Interviewer: The target is a DUF2383 domain-containing protein from Bacillota: MNKTNTDCSVEMLNEIYQAASMGVDGSELLINKTEDCDFSDILHEYWNRYNDIKKEAASLLSQKGEVPKGARSGEKAGLWMGVQMNTLKDKTSSHMAEMLIQGCTMGIIKSEKHKKAYQHADQACYRLEDKFLALQKQQIEDMKKFLS

The starting binder is an antibody Fv: VH: QVQLVQSGAEVKKPGSSVKVSCKASGGNINTFLISWVRQAPGQGLEWMGWIAPGAGTTNYAQKFQGRVIITADESSNTAYMELNSLKSEDTAVYYCAKFDMEDVKTPSGDDYIELDIWGQGTMVTVSS VL: DIVLTQTPLSLPVSLGDQASISCRSSQSLLKSRGNTDLHWYLQKPGQSPKLLIYKVSNRASGVPDRFSGSGSGTDFTLKISRVEAEDLGVYFCSQSDFVMIPTFGAGTKLELK

Modelled complex:
Amino acid sequence: MNKTNTDCSVEMLNEIYQAASMGVDGSELLINKTEDCDFSDILHEYWNRYNDIKKEAASLLSQKGEVPKGARSGEKAGLWMGVQMNTLKDKTSSHMAEMLIQGCTMGIIKSEKHKKAYQHADQACYRLEDKFLALQKQQIEDMKKFLS
Amino acid sequence: QVQLVQSGAEVKKPGSSVKVSCKASGGNINTFLISWVRQAPGQGLEWMGWIAPGAGTTNYAQKFQGRVIITADESSNTAYMELNSLKSEDTAVYYCAKFDMEDVKTPSGDDYIELDIWGQGTMVTVSS
Amino acid sequence: DIVLTQTPLSLPVSLGDQASISCRSSQSLLKSRGNTDLHWYLQKPGQSPKLLIYKVSNRASGVPDRFSGSGSGTDFTLKISRVEAEDLGVYFCSQSDFVMIPTFGAGTKLELK
Repeated sequence: MNKTNTDCSVEMLNEIYQAASMGVDGSELLINKTEDCDFSDILHEYWNRYNDIKKEAASLLSQKGEVPKGARSGEKAGLWMGVQMNTLKDKTSSHMAEMLIQGCTMGIIKSEKHKKAYQHADQACYRLEDKFLALQKQQIEDMKKFLS
Repeated sequence: QVQLVQSGAEVKKPGSSVKVSCKASGGNINTFLISWVRQAPGQGLEWMGWIAPGAGTTNYAQKFQGRVIITADESSNTAYMELNSLKSEDTAVYYCAKFDMEDVKTPSGDDYIELDIWGQGTMVTVSS
Repeated sequence: DIVLTQTPLSLPVSLGDQASISCRSSQSLLKSRGNTDLHWYLQKPGQSPKLLIYKVSNRASGVPDRFSGSGSGTDFTLKISRVEAEDLGVYFCSQSDFVMIPTFGAGTKLELK
């Protein structure tokens, strides 16, 4: 059976969907824990932007006759991030920003690896991955502003 | 095949600085997370910090905060570790190593595995 | 902070012996998704460390099947079924956290009697 652009595109889109879902879930967890209004406001901005990427990935999957992984089970994609945040001793914006910078760093490395792994995916998939990459890089810069 | 090749051994005086290079081949450092780990003679391994060049981020061990600077030059595919205010206790072999991150293949996927490729090490001797 | 305690610190053997090395963690390494990021390295004399076993029991590429890892929670074991000359050196266990900060055991030196 030959591997088609559709197969690579579906795999790549599922990875993007799951990564954006982690961004949504992580933002929600920290919004519920922070007492810093400026930090909360920027977390809401990223919550919205991750949701937009998640929706675009789902739309592209639907065009290929697919449903995103995890959508059928109702499963939250960021459960291990939630465990890390639940053990958080220091709830300052500075410490939360450090954790978000580390998470975004991991997301960027994975995105670079995905671009190498999925060499025959549709151009729309690479454009969406680059959009996610840019979002992760911008979040790192925004979080640096909260470091003490 | 990814390979990490480090700069040569150095002899330094207390109070000076050292900058060790780690050149990657067989891969682009923007896809790596590169750790620096040192080993004093006859001792175990001590993590100093890491850099993710593609993300532009670093993380330093508390012990070395303020003395260590880890950088990367994407055009030369090289990472650097600079340790300032050297003491005799800093005599060690300094290694760079990259994390290998498994691709996420399931919703539960494991994103991290341990340091899989190490440089050959750079001996730094600090003596008066 | 997680501390990894290796025993023994020195393990004298004869070639052909079975060898067993223990790594005990001060805290459980079992993560909420059931994964455990406990790894083993071998450092041969004059060389850099090389990854031997990752995630408790998975052999790295090129590692012979005489090496096996096991354990869970706080207690982990590396076994060598028949020690060969090229297996001599120092064995380190390590663990990593969410932010990819490794911690290392003090090492176990596998050496000839």

Where do they meet?

Designer: On a helical surface of the target. All structures and binding outcomes here are computed predictions, not experimental measurements. Binder residues carry HC for heavy chain or LC for light chain, and unprefixed residues are the target's. Numbering is sequential along each chain.

In CDR-H2, HC W50 lies against Q102 and T105, HC A55 against T105 and I108, and HC T57 hydrogen bonds to T105. CDR-H1 meets I109, E112 and K116. In CDR-H3, HC D100 and HC D111 form salt bridges with K113 and K110, respectively. The light chain covers W80, V83, Q102 and M106.

Interviewer: Each mutant is compared with the parent, the best design so far. How does HC G54->V + LC R33->D fare?

Designer: The pair is expected to help, and it becomes the parent. HC G54 in CDR-H2 only grazes I108 and K137, whereas valine rests against I108 and E112. LC R33 in CDR-L1 has no stable partner, but aspartate reaches K76. Added nonpolar packing and a negative charge beside a lysine are both plausible gains, though neither can be credited separately. The binder also shifts, separating HC T31 from E112, HC M101 from M106, and HC D111 from K110.

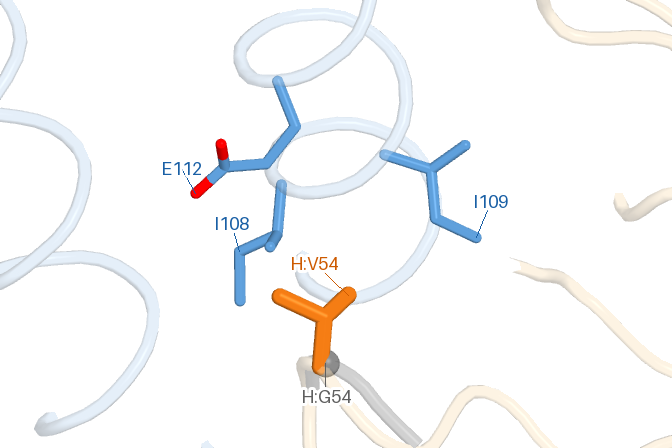
HC G54->V with target I108, I109 and E112, showing the old side chain in gray, the new one in orange and target residues in blue. The close-ups each come from a single predicted structure, whose polar contacts are dashed; only those that persist from model to model count as bonds in the text.

Interviewer: What about HC A52->L, in CDR-H2?

Designer: Predicted binding is far weaker. The alanine lightly brushes T105 and I109, and with leucine the binder cannot be placed reliably. There are no new contacts to interpret, but I infer that a bulky side chain lacks room so close to the helix.

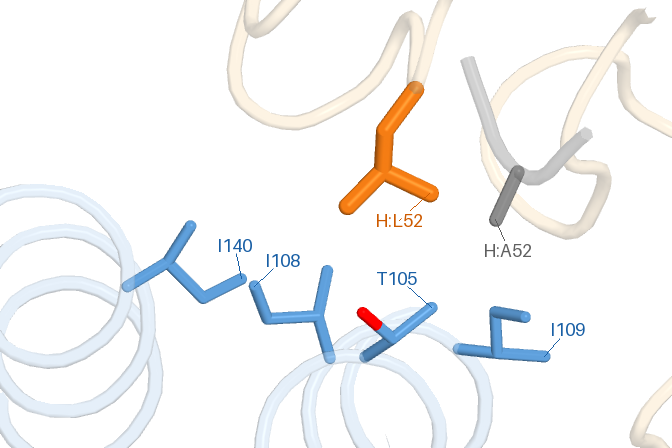
HC A52->L with target T105, I108, I109 and I140.

Interviewer: And HC M101->Y + LC F98->S?

Designer: That combination is expected to hurt, so the parent stays. In CDR-H3, HC M101 touches I109, while tyrosine also reaches K110 and K113, with a backbone hydrogen bond to the latter. In CDR-L3, serine still meets W80, as LC F98 does, and the altered pose brings LC K31 against L79. The added contacts don't explain the decline. Losing an aromatic ring beside tryptophan might, but this mutant cannot separate the mutations.

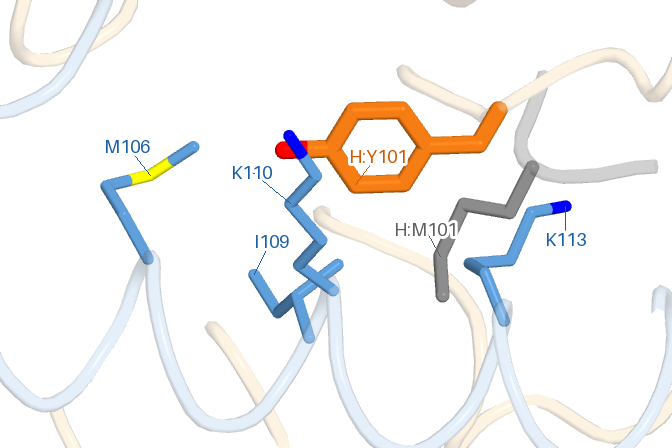
HC M101->Y with target M106, I109, K110 and K113.

Interviewer: What does HC I113->D do?

Designer: It is predicted to be beneficial and is carried forward. Neither isoleucine nor aspartate holds a steady contact with the target from this CDR-H3 position, so direct contacts offer no explanation. The pose changes, and LC F98 picks up M106. An indirect effect through the loop's shape is possible.

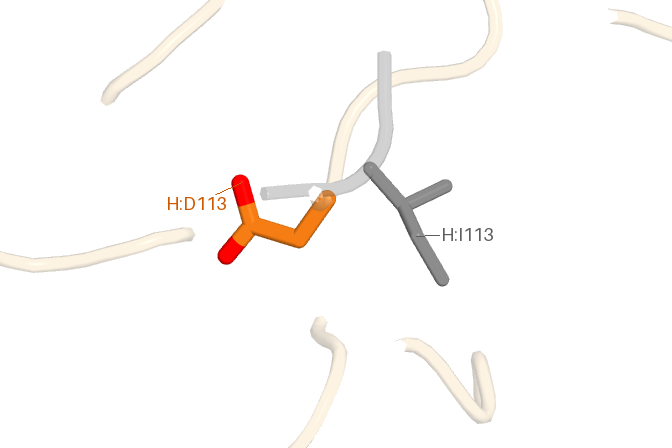
HC I113->D, with no target residue near enough to draw.

Interviewer: How about HC T57->I?

Designer: This is expected to be a much weaker binder. The threonine sits against I101 and I140 while hydrogen bonding to T105, and the mutant has no dependable bound arrangement. Isoleucine keeps the branched shape but replaces the hydroxyl with a larger, nonpolar group. The lost bond, the extra bulk or both could be responsible.

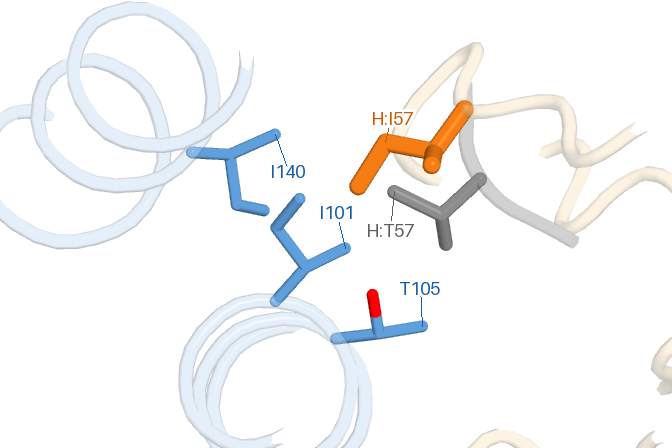
HC T57->I with target I101, T105 and I140.

Interviewer: What happens with LC F98->G + LC V99->R?

Designer: Together they are expected to reduce affinity. In the parent, these CDR-L3 neighbours both lie against W80 and M106, with LC F98 also touching A77 and LC V99 touching Q102. In the mutant, each makes a backbone hydrogen bond to Q102 and arginine leans on it, but their hydrophobic contacts vanish.

As the binder moves, HC T31 gains K113 and HC V54 gains I109, while HC W50 loses M106 and HC N59 loses Q102. The new polar bonds probably fail to repay the lost packing, though either mutation could be at fault.

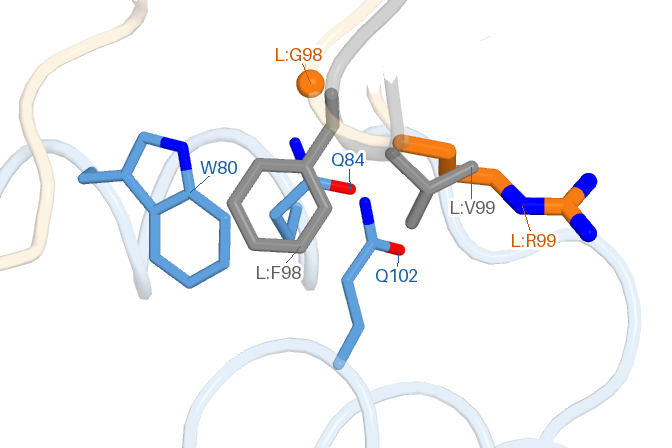
LC F98->G + LC V99->R with target W80, Q84 and Q102, the old binder overlaid on the new pose.

Interviewer: And LC N35->D, in CDR-L1?

Designer: It is predicted to be neutral and isn't kept. Asparagine has no lasting contact, and aspartate forms a salt bridge with K76. Charged groups give up favorable interactions with water when they pair, which may cancel the gain.

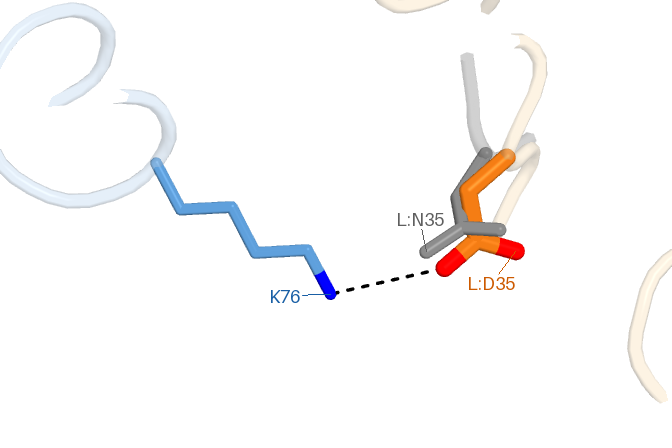
LC N35->D with target K76, the old binder overlaid on the new pose.

Interviewer: What about HC M101->Y alone?

Designer: Predicted binding is about the same, so methionine stays. Its contact with I109 goes, and this time tyrosine finds no steady partner. In the adjusted pose, HC L33 meets M106, while K113 gains a salt bridge with HC D100 and a backbone hydrogen bond with HC E102. LC F98 loses A77. This tolerance points to LC F98->S as the likelier cost in the earlier pair, although the parent differs.

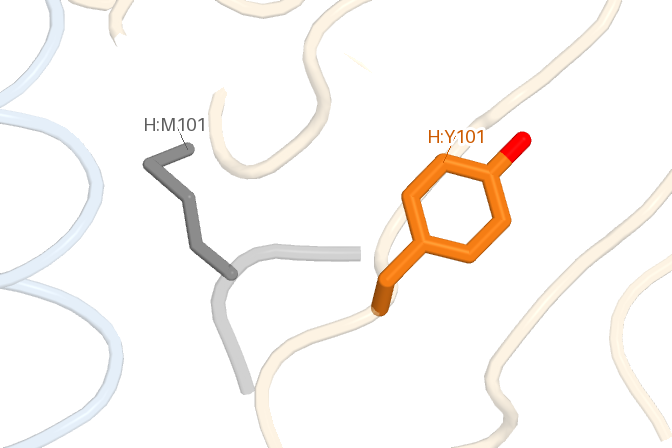
HC M101->Y, the old binder overlaid on the new pose, with no target residue near enough to draw.

Interviewer: How does LC F98->M compare with the parent?

Designer: It is predicted to be deleterious. Phenylalanine spans A77, W80 and M106, whereas methionine retains only W80. The binder shifts too, parting HC N59 from Q102 and LC V99 from W80. Hydrophobicity alone seems insufficient here, and a broad, rigid ring may fill this patch better than a flexible chain.

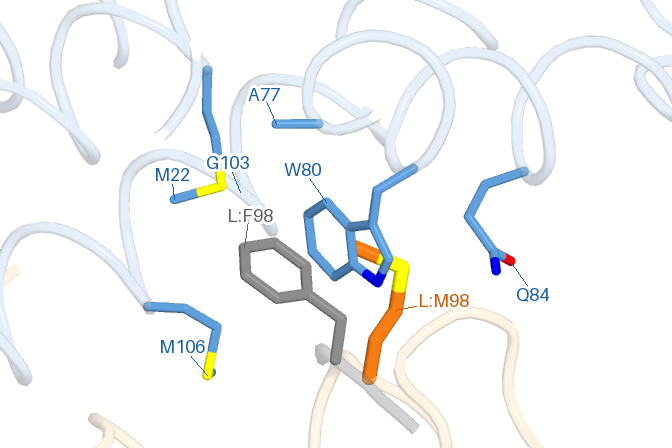
LC F98->M with target M22, A77, W80, Q84, G103 and M106.

Interviewer: And HC P107->I, in CDR-H3?

Designer: That is expected to hurt. Proline only skims A117 and Y118, and isoleucine makes no stable contact in the shifted pose. Such marginal contacts explain little. Leaving a larger hydrophobic side chain without a partner may be unfavorable.

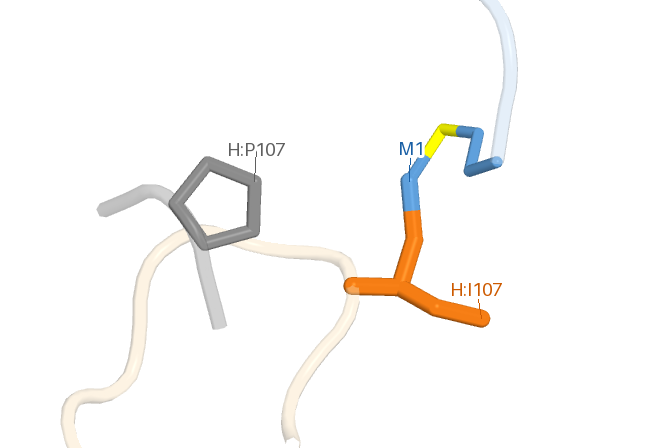
HC P107->I with target M1, the old binder overlaid on the new pose.

Interviewer: What does HC T57->L give?

Designer: A large drop in predicted affinity. The binder has no trustworthy placement, so nothing visibly replaces threonine's contacts with I101, T105 and I140. Leucine branches farther from the backbone than isoleucine, but it is just as bulky and equally unable to hydrogen bond through its side chain.

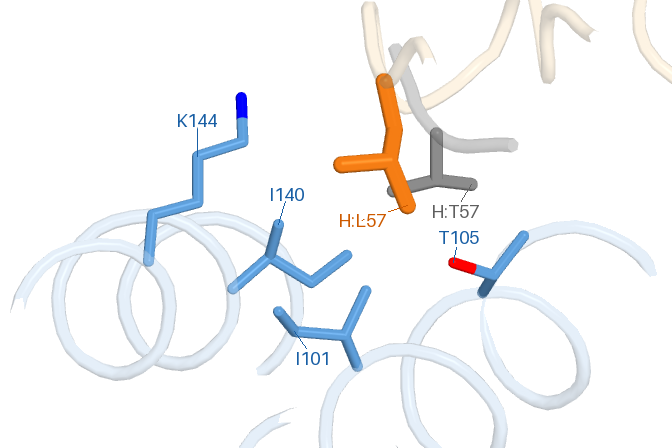
HC T57->L with target I101, T105, I140 and K144.

Interviewer: And HC T57->H?

Designer: It is predicted to be strongly deleterious, again with an uncertain pose. Histidine can form hydrogen bonds, so polarity alone apparently doesn't suffice. Taken with isoleucine and leucine, it suggests that the space beside I101 and I140 suits a small residue with a hydroxyl positioned for T105. Every replacement is larger, so size and bonding remain entangled.

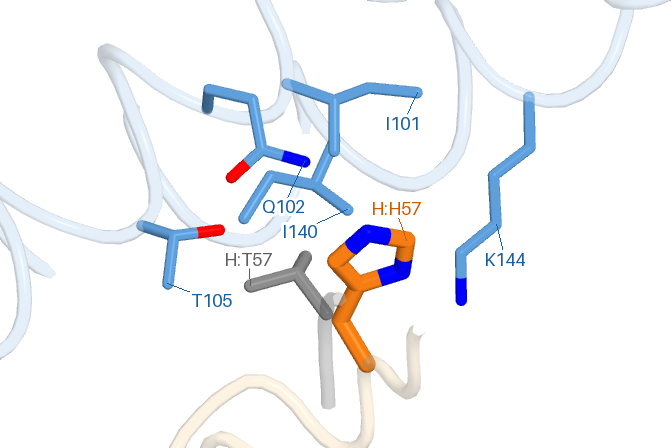
HC T57->H with target I101, Q102, T105, I140 and K144.

Interviewer: How does HC P107->D fare?

Designer: Affinity is expected to stay roughly level, and the parent is retained. Aspartate trades proline's faint touch on A117 and Y118 for an equally faint one on E15. Proline's ring therefore seems dispensable, and this peripheral position may accept a charged side chain more readily than isoleucine.

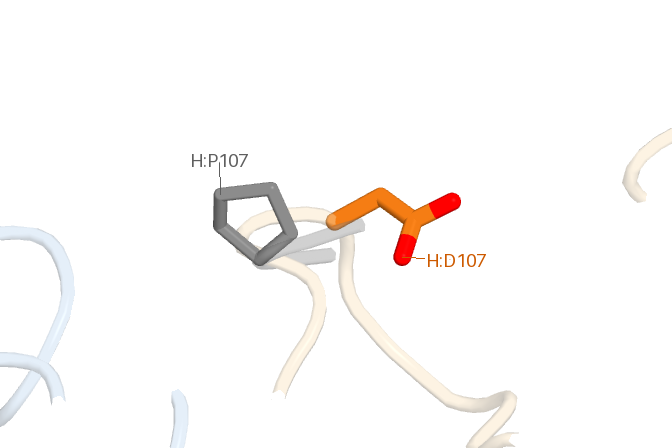
HC P107->D, the old binder overlaid on the new pose, with no target residue near enough to draw.

Interviewer: What about HC A55->F + HC F99->Y?

Designer: This mutant is expected to be a far weaker binder. In the parent, HC A55 nestles against T105 and I108, while HC F99 in CDR-H3 has no consistent target contact. No reliable complex emerges for the mutant. I suspect that a ring in place of alanine's methyl crowds the helix, but an effect of the tyrosine can't be excluded.

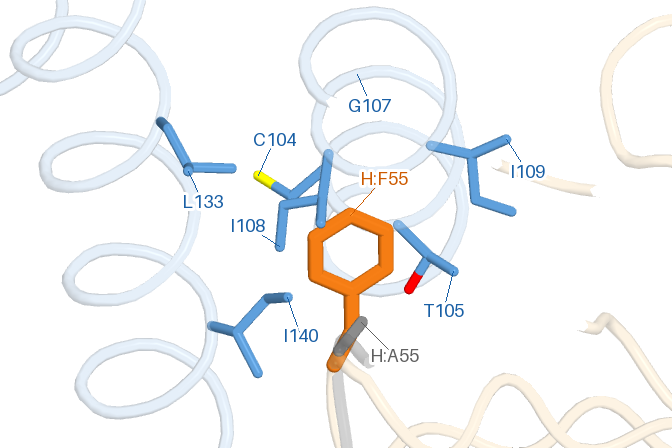
HC A55->F with nearby target residues including T105, I108, I109 and I140, the mutant overlaid on the parent's pose.

Interviewer: And LC V99->Y?

Designer: It is expected to enhance affinity, and it is kept. Valine contacts W80, Q102 and M106, whereas tyrosine lies along E98, M99 and Q102. A ring with a polar tip plausibly suits that mix of methionine and polar side chains. The pose changes as well: HC T31 gains E112 and K113, and HC V54 gains I109, while HC W50 loses M106, HC N59 loses Q102 and LC F98 loses A77. Some of the benefit may come from this resettling.

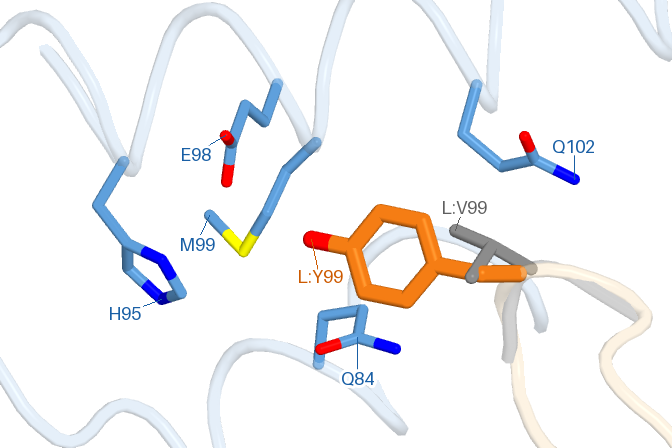
LC V99->Y with target Q84, H95, E98, M99 and Q102, the old binder overlaid on the new pose.

Interviewer: Which design is best overall?

Designer: The one carrying HC G54->V + HC I113->D + LC R33->D + LC V99->Y. Its modelled interface is confident, and its predicted binding is far stronger than the starting design's. Its sequence is: VH: QVQLVQSGAEVKKPGSSVKVSCKASGGNINTFLISWVRQAPGQGLEWMGWIAPVAGTTNYAQKFQGRVIITADESSNTAYMELNSLKSEDTAVYYCAKFDMEDVKTPSGDDYDELDIWGQGTMVTVSS VL: DIVLTQTPLSLPVSLGDQASISCRSSQSLLKSDGNTDLHWYLQKPGQSPKLLIYKVSNRASGVPDRFSGSGSGTDFTLKISRVEAEDLGVYFCSQSDFYMIPTFGAGTKLELK

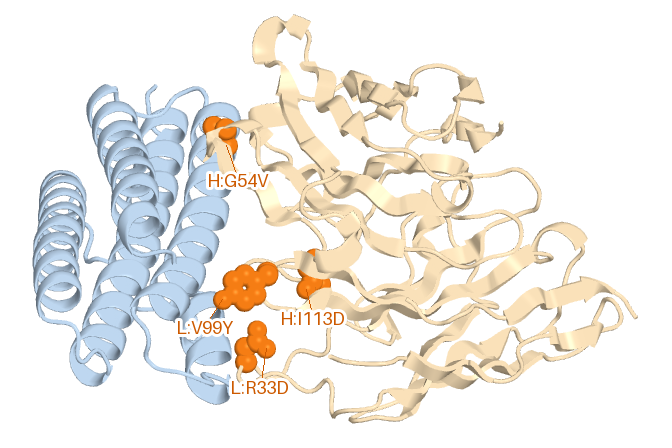
The whole final complex, with the target in pale blue, the binder in pale orange and side chains that differ from the start as orange spheres.

Interviewer: What does this target want from a binder?

Designer: The predictions favor a close CDR-H2 fit against the helix bearing T105, I108 and I109. That means threonine at HC 57 to bond with T105, and a small side chain at HC 52 and probably HC 55. Valine at HC 54 is favored together with aspartate at LC 33.

They also favor aromatics in CDR-L3, with LC F98 against W80, Q84, M99 and Q102, and LC Y99 along E98, M99 and Q102. Aspartate is preferred to isoleucine at HC 113, apparently indirectly. Further support comes from HC W50 on Q102 and T105, HC L33 on I109, LC M100 on M106, HC N28 and HC T31 around K116, and HC D111 paired with K110, though no mutant probes those positions.

The predictions argue against bulk at HC 52, HC 57 and probably HC 55, against losing the ring at LC 98, and against isoleucine at HC 107. They favor preserving the snug central fit, and an extra salt bridge at the edge need not add anything.